# Designing a nanobody against a ribonuclease P protein

The target is the ribonuclease P protein component from an Actinomycetota bacterium.

Target sequence: MIGRLQRRSDFTRLTEEGTYVRFGGLWCRMIADSHLEQPQVGYAIGRSFGGAVQRNRMRRRLRVLLHTHADQLRPGLYLVGAQTSLLTASPADLGRAVDGLLHGITKHYE

Starting nanobody, numbered sequentially along the chain: DVQLVESGGGLVQPGGSLRLSCAASESDFSLYNMAWYRQGPGEQRELVAVIFSSGKIRYADSVKGRFTISRDNAKNMVYLLMSNLRPEDTAVYYCNRYNFSPWGQGTQVTVSS

Folding the sequences together gives this model.
């Protein structure tokens, strides 16, 4: 199960102290927190990425892919963003980017 | 892969000062949290100071007021200015991305009269 990152204080904590990982045009700031029941994931897809429709589409695509791989995330706070190079990414390309990002996240915890 | 090269260590008398430097080869250096650690003889490695990509800074209690961490994102450098040094500050000092491996070789600081 993946929860949604909602609290302003959690976004602030991630921005100020989050560990940075990146792969394939995706990036993630994260903080491990074993007191949480599940991973809490948010998406930082800003105006530089594209118009509102494009941003919402990318958020949905990432949400689906991360939900599919939820067992690879330990409890904690995660903020995920995407560079504009991913605007035209095929489903296969985006899937590979997410897989690589998850590998980097998992390697950090090891 | 990132290379981190520590320098600036040496022998100094109690009360003296040293400035440690860390050169990083990372192209996204400004996005990483950077830290100094130290390991004394027979001791575990301990965090000394961290400077987050946001600019937030934290120090170990044992060095507050004496050590200053800073970074130069244009030059991919992290610094540790150590003042009012004490014999217990004797250790190998390591620069690292906060909570990442692997470790570099470090730079020896020895405080002795």
């Amino acid at each position: 199960m993946i929860g949604r990152l909602q609290r302003r204080s959690d976004f602030t904590r991630l921005t100020e102290e989050g560990t940075y990982v990146r792969f394939g045009g995706l990036w993630c700031r994260m903080i491990a927190d074993s007191h949480l029941e599940q991973p809490q994931v948010g998406y930082a897809i800003g105006r530089s990425f594209g118009g509102a429709v494009q941003r919402n589409r990318m958020r949905r695509r990432l949400r689906v892919l991360l939900h599919t791989h939820a067992d690879q995330l330990r409890p904690g706070l995660y903020l995920v963003g995407a560079q504009t190079s991913l605007l035209t990414a095929s489903p296969a390309d985006l899937g590979r980017a997410v897989d690589g990002l998850l590998h980097g996240i998992t390697k950090h915890y090891e | 892969d990132v290379q981190l090269v520590e320098s600036g260590g040496g022998l100094v008398q109690p009360g003296g000062s040293l400035r440690l430097s860390c050169a990083a080869s990372e192209s996204d250096f400004s996005l990483y949290n950077m830290a100094w650690y130290r390991q004394g003889p027979g001791e575990q490695r301990e965090l000394v100071a961290v400077i987050f990509s946001s600019g937030k800074i934290r120090y170990a209690d044992s060095v507050k007021g004496r050590f200053t961490i800073s970074r130069d994102n244009a030059k991919n450098m992290v610094y540790l200015l150590m003042s009012n040094l004490r014999p217990e500050d004797t250790a190998v000092y390591y620069c690292n991305r906060y909570n990442f491996s692997p470790w570099g070789q470090g730079t020896q600081v020895t405080v002795s009269s």

All structures and effects on binding described here are computer predictions, not measurements.

## Design 1

What happens when the binder's CDR2 takes F52→R, S54→F and K56→R?

The design ranks far lower than the start. Originally, F52 and K56 pack against target E17, K56 also forms a salt bridge with it, and S54 hydrogen-bonds to the backbone of target E16. The variant has no reliable pose, so its new contacts are unknown, and no single mutation can be blamed.

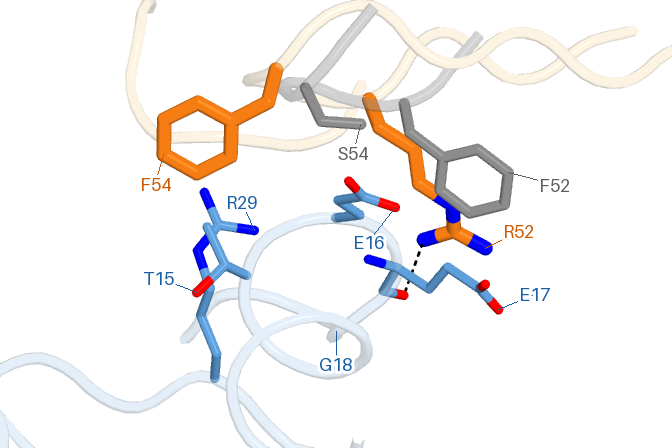
S54→F and F52→R near target E16, E17 and R29, with old side chains gray, new ones orange and target residues blue. Here and below, any dashes link polar atoms that lie close in one sampled model; the description keeps to bonds found in a majority of the models.

## Design 2

How does the binder fare with D28→Y in CDR1 and S54→N in CDR2?

It ranks far lower than the start and cannot be placed with confidence. Tyrosine lacks the charge for D28's salt bridge with target R22, while asparagine may fit less well than the small serine against target E16. Either could contribute.

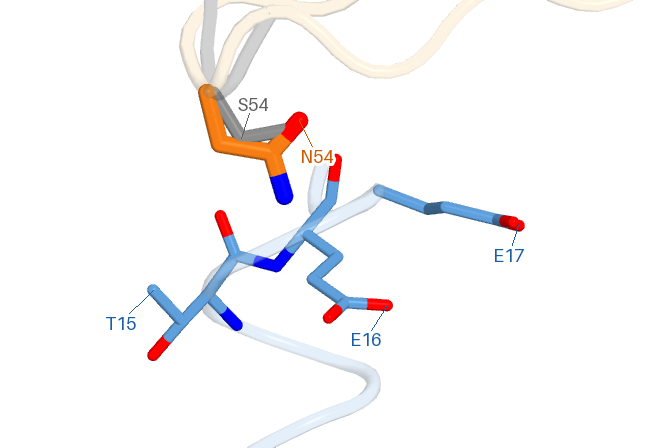
S54→N, overlaid on the earlier pose, beside target T15, E16 and E17.

## Design 3

What does F52→P do on its own?

This CDR2 mutation ranks far lower than the start, leaving the binding mode uncertain. Proline removes the aromatic ring that rests on target E17 and also constrains the binder's backbone, so lost packing and a distorted loop are both plausible causes.

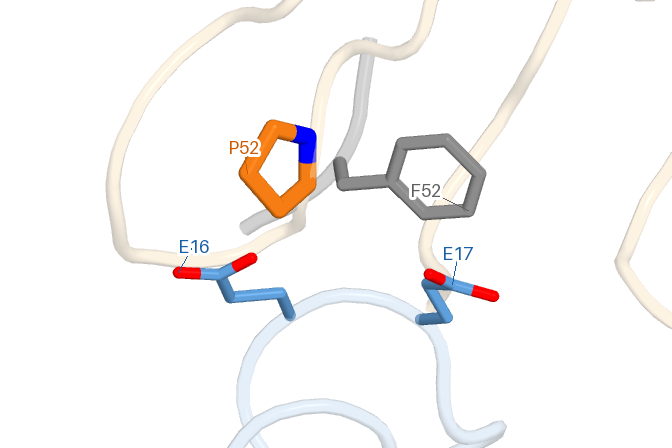
F52→P beside target E16 and E17.

## Design 4

What is the effect of N99→K in the binder's CDR3?

The design ranks higher than the start and becomes the best design so far. Neither asparagine nor lysine touches the target consistently, and binder L31 even loses its backbone hydrogen bond to target R29. The contacts do not explain the gain.

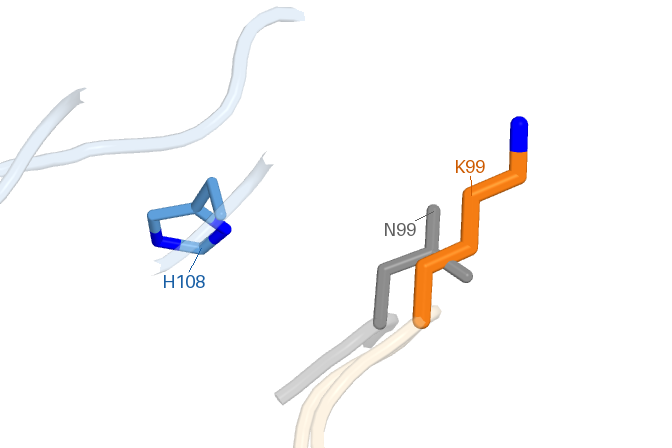
N99→K near target H108.

## Design 5

With K99 in place, how does the neighboring CDR3 mutation Y98→H perform?

It ranks higher than the best design so far and is carried forward. Neither tyrosine nor histidine makes a lasting target contact. Elsewhere, binder E26 gains a salt bridge with target R22, and binder L31 recovers its backbone bond to target R29. The benefit may therefore be indirect, through how the loops sit.

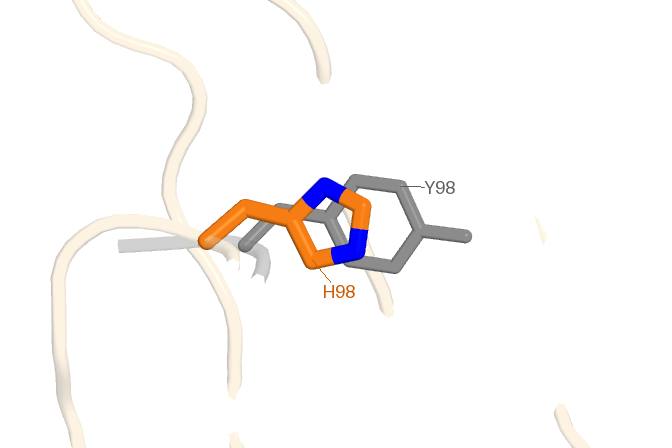
Y98→H, with no target residue close enough to be drawn.

## Design 6

Where does the binder land with N33→K in CDR1 and F52→Q in CDR2?

It ranks far lower than the best design so far, with no dependable pose. In the starting design, N33 hydrogen-bonds to the target backbone at E17 and G18, an arrangement that a long lysine may not reproduce. Glutamine also gives up F52's ring against target E17. These effects cannot be separated.

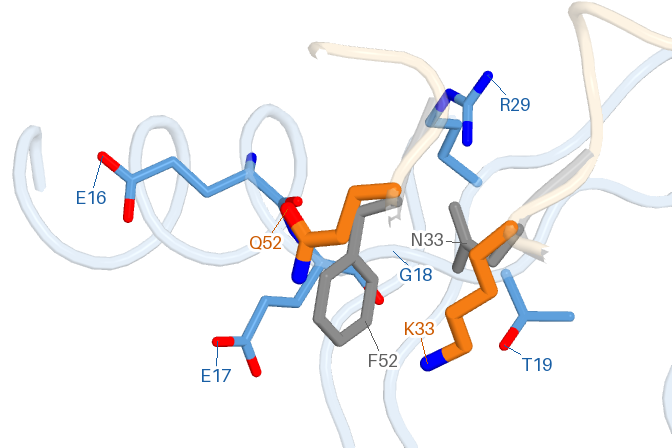
N33→K and F52→Q, overlaid on the earlier pose, near target E17, G18 and R29.

## Design 7

What comes of combining S27→Q and L31→M in CDR1 with K56→H in CDR2?

The design ranks about level with the best design so far, which stays in place. Binder Q27 packs against and hydrogen-bonds to target R22, which serine only grazes. M31 keeps leucine's packing on target Y20 and its backbone bond to R29. H56, however, loses lysine's salt bridges with target E16 and E17.

Elsewhere, binder D28 gains a hydrogen bond to target Y20 and binder K99 meets target H108, while the salt bridge from binder E26 disappears. Gains and losses may roughly cancel.

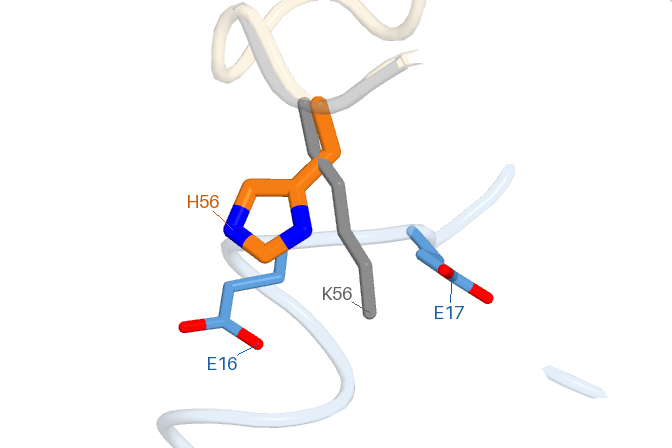
K56→H beside target E16 and E17.

## Design 8

How does the binder respond to F52→Y, S53→Q and K56→H, all in CDR2?

The result ranks far lower than the best design so far, and its pose is unresolved. The original residues pack on target E17 (F52), hydrogen-bond to R29 (S53) and pair with E16 and E17 (K56). Since H56 is tolerated in design 7, suspicion leans toward the larger side chains at 52 and 53, though the accompanying mutations differ.

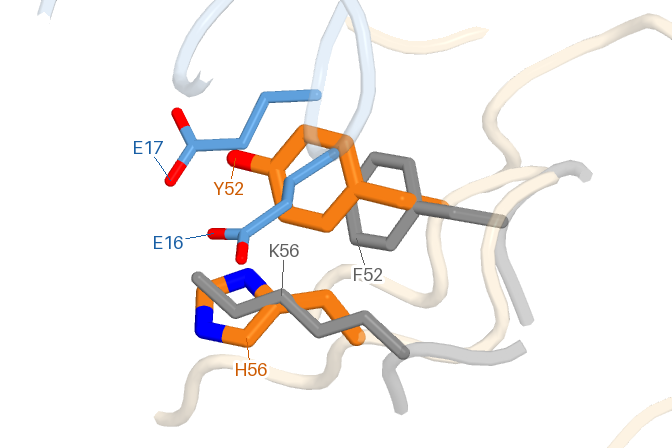
K56→H and F52→Y beside target E16 and E17.

## Design 9

What follows from D28→N and Y32→R in the binder's CDR1?

The pair ranks far lower than the best design so far and yields no trustworthy pose. Asparagine removes the negative charge facing target R22, while arginine replaces the ring packed on target Y20 with a positive side chain. Repulsion from R22 is a possible cause, but neither mutation is tested alone.

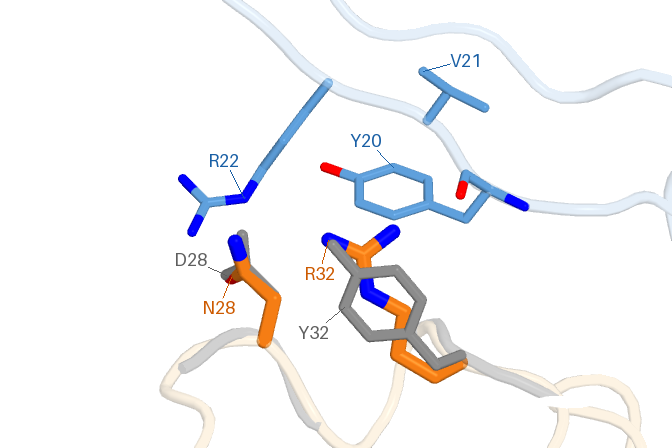
Y32→R and D28→N, overlaid on the earlier pose, near target Y20, V21 and R22.

## Design 10

How does S53→Y alone affect the binder?

This CDR2 mutation ranks far lower than the best design so far. Serine's hydrogen bond to target R29 gives way to tyrosine packing on target T15 and R29, with a hydrogen bond to the T15 backbone. Binder E26 also loses its salt bridge with target R22. The bulky ring may shift the binder unfavorably despite making new contacts.

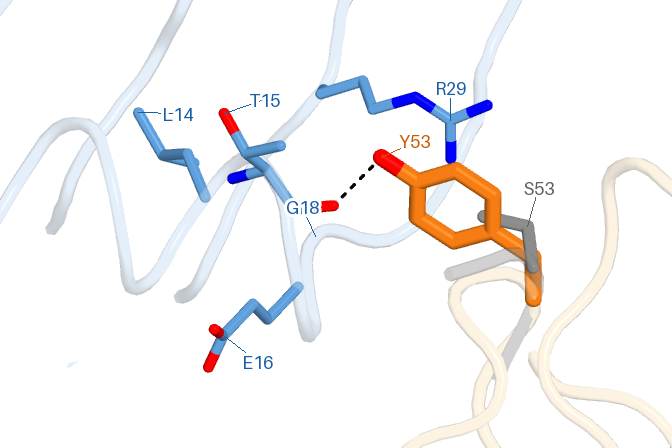
S53→Y among target T15, E16, G18 and R29.

## Design 11

And what about S53→A at the same position?

The ranking is essentially unchanged, so the best design so far keeps its serine. Alanine cannot make the side-chain hydrogen bond to target R29 and only brushes that residue. Together with design 10, this suggests that small size matters more at binder position 53 than the hydroxyl does.

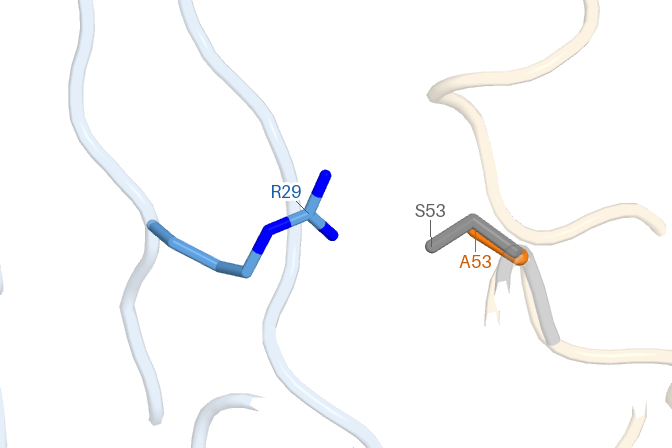
S53→A beside target R29.

## Design 12

What do L31→N in CDR1 and H98→E in CDR3 do together?

They rank higher than the best design so far, and both are carried forward. Binder N31 preserves leucine's packing on target Y20 and its backbone bond to R29. E98 hydrogen-bonds to target T19, where histidine has no stable contact. Binder D28 also gains packing and a hydrogen bond with target Y20, and binder F100 settles against target T19.

A carboxylate is a good partner for threonine's hydroxyl, making E98 a plausible contributor, but the pair shares the credit.

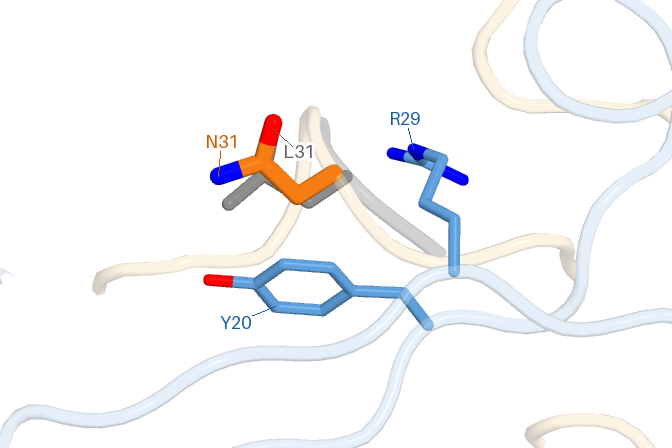
L31→N beside target Y20 and R29.

## Design 13

How does the binder do with Y32→I in CDR1 and R58→N in CDR2?

It ranks lower than the best design so far. Isoleucine does not sustain tyrosine's packing on target Y20, and the short, neutral asparagine hardly reaches target E17, with which arginine forms a salt bridge.

Binder N33 gains a bond to the target's E17 backbone, but other links go: the salt bridges from binder E26 to target R22 and from binder K56 to target E16, and binder D28's hydrogen bond to target Y20. Both mutations may contribute to this loosening.

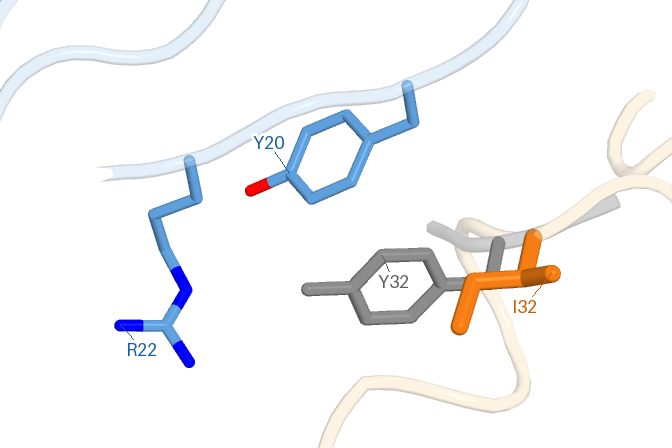
Y32→I near target Y20 and R22.

## Design 14

What is the result of D28→G and N31→L in CDR1 with F100→Y in CDR3?

This combination ranks higher and takes over as the best design so far. Binder F100 packs on target T19 and H108. Y100 extends that packing to V21, G104 and K107, hydrogen-bonds to the backbone of G104 and H108, and bonds to K107 through its own backbone. Tyrosine seems well suited to this spot between strand and helix, offering both a ring and a hydroxyl.

Binder L31 keeps asparagine's contacts. G28 gives up aspartate's contacts with target Y20 and its salt bridge with R22, and binder E26 loses its bridge too. Instead, target R22 hydrogen-bonds to the binder's Y32 and S27 backbone. Y100 is an appealing explanation for the gain, but it is not tested alone.

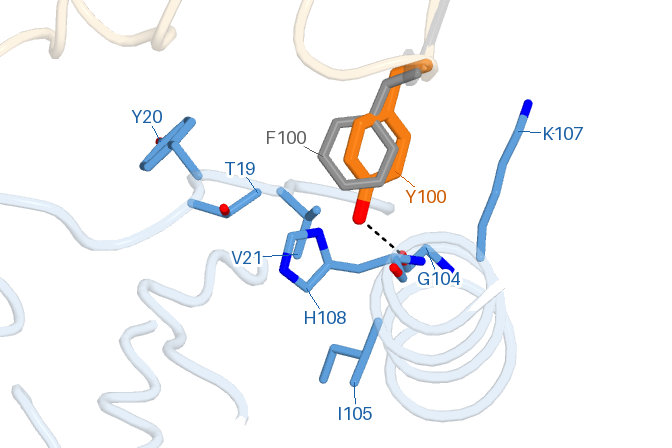
F100→Y among target T19, V21, G104, K107 and H108.

## Design 15

Where do S54→N and K56→H in CDR2, plus E98→N in CDR3, leave the binder?

It ranks far lower than the best design so far, without a credible pose. The mutations alter S54's fit against target E16, K56's salt bridges with E16 and E17, and E98's hydrogen bond and packing with T19. S54→N also appears in design 2, making it a suspect, though never an isolated one.

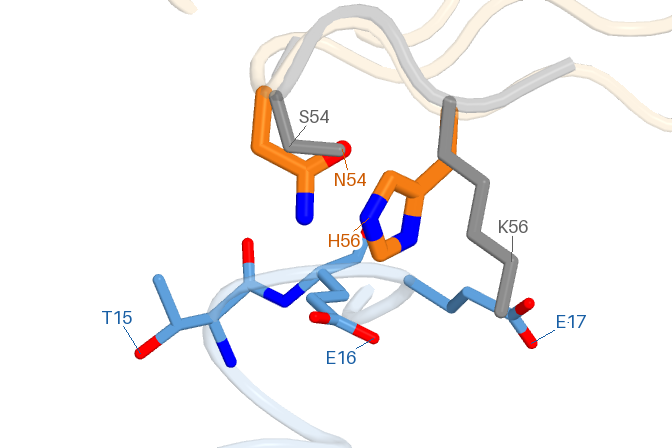
S54→N and K56→H, overlaid on the earlier pose, near target T15, E16 and E17.

## Design 16

What happens with L31→Y in CDR1 and F52→Y and K56→S in CDR2?

The variant ranks far lower than the best design so far, and its placement is uncertain. Tyrosines add bulk where binder L31 meets target Y20 and binder F52 meets target E17, while serine cannot form K56's salt bridges. Crowding, lost charge or both could be responsible.

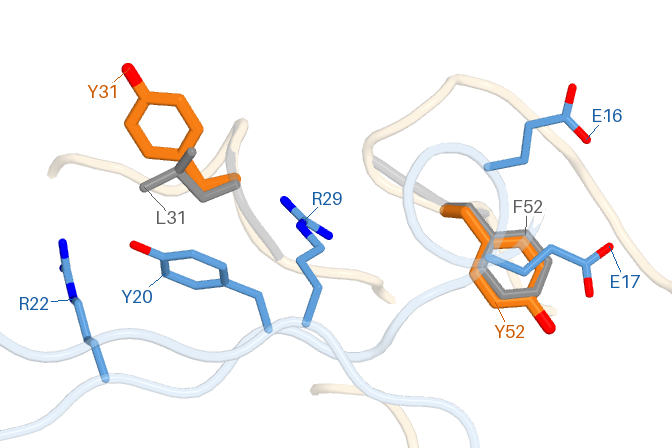
L31→Y and F52→Y, overlaid on the earlier pose, near target E17, Y20 and R29.

## Design 17

What does the single CDR1 mutation Y32→W bring?

It ranks far lower than the best design so far. Tryptophan still packs on target Y20 but loses tyrosine's hydrogen bond to R22. Although binder E26 regains its salt bridge with R22, binder Y100 loses its packing on target T19 and H108 and its bond to the G104 backbone. The larger ring may nudge the binder enough to unseat CDR3.

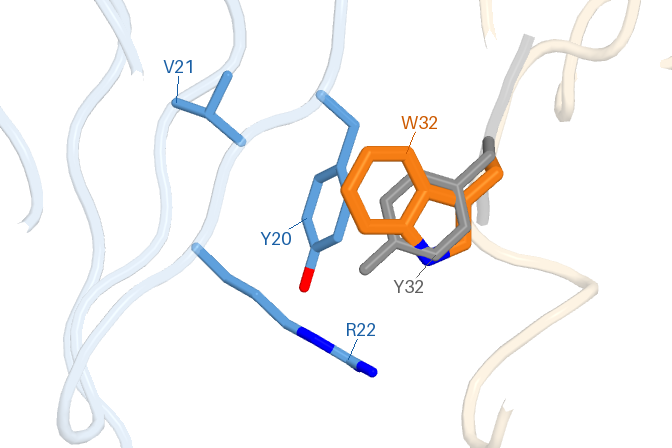
Y32→W beside target Y20, V21 and R22.

## Design 18

How does F52→H in the binder's CDR2 compare?

The design ranks far lower than the best design so far, and no convincing pose emerges. Histidine keeps a ring at the position facing target E17, but a smaller, more polar one. Every design that replaces F52 ranks far lower, which suggests that phenylalanine's particular shape and nonpolar surface matter here.

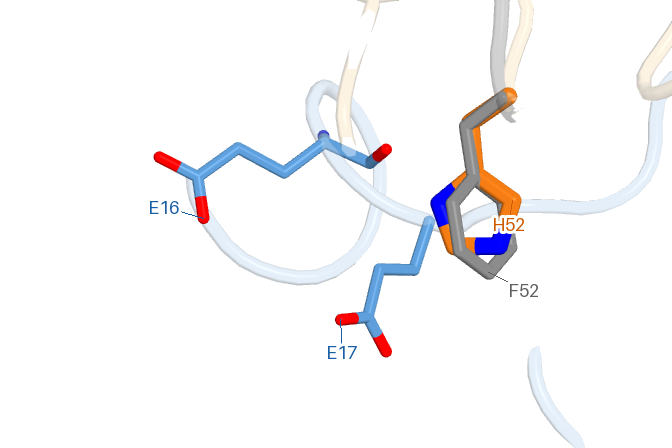
F52→H, overlaid on the earlier pose, beside target E16 and E17.

## The resulting nanobody

Design 14 is the best overall. It ranks far higher than the start and has a confidently predicted interface. It carries D28→G, Y98→E, N99→K and F100→Y, with position 31 back at its original leucine.

Final sequence: DVQLVESGGGLVQPGGSLRLSCAASESGFSLYNMAWYRQGPGEQRELVAVIFSSGKIRYADSVKGRFTISRDNAKNMVYLLMSNLRPEDTAVYYCNREKYSPWGQGTQVTVSS

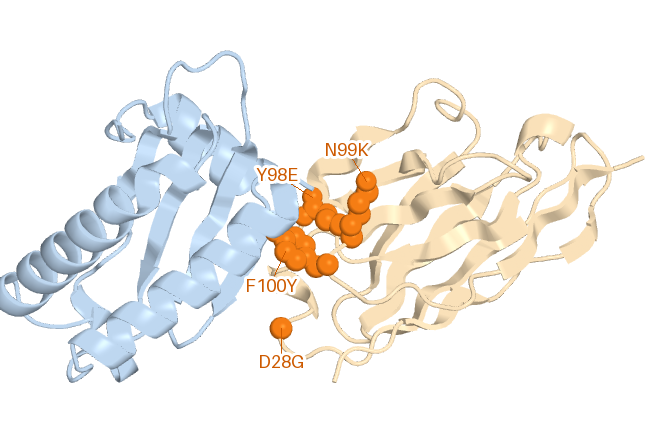
The final complex, with the target pale blue, the binder pale orange and side chains that differ from the start as orange spheres.

## What this target wants from a binder

At the target's acidic E16 and E17, the predictions favor F52 for packing, with positive K56 and R58 for salt bridges, although H56 is tolerated in one combination. Small residues suit binder position 53, where serine and alanine rank alike, and probably position 54. Binder N33 holds the adjoining target backbone at G18.

Along target Y20 and R22, they favor Y32, which both packs and hydrogen-bonds. Binder position 31 is more permissive, with leucine, methionine and asparagine making the same contacts. A salt bridge to R22 appears dispensable, since the best design has glycine at 28.

Around target T19, V21 and the helix spanning G104 to H108, the favored design offers a hydrogen-bond acceptor in E98 and a hydroxyl-bearing ring in Y100. Binder K99 also helps, for reasons the contacts do not show.

The predictions argue against replacing F52, adding bulk at 53 or enlarging Y32 to tryptophan. They also caution against larger residues at 54 and against stripping positive charge from CDR2, though that evidence comes only from combined mutations.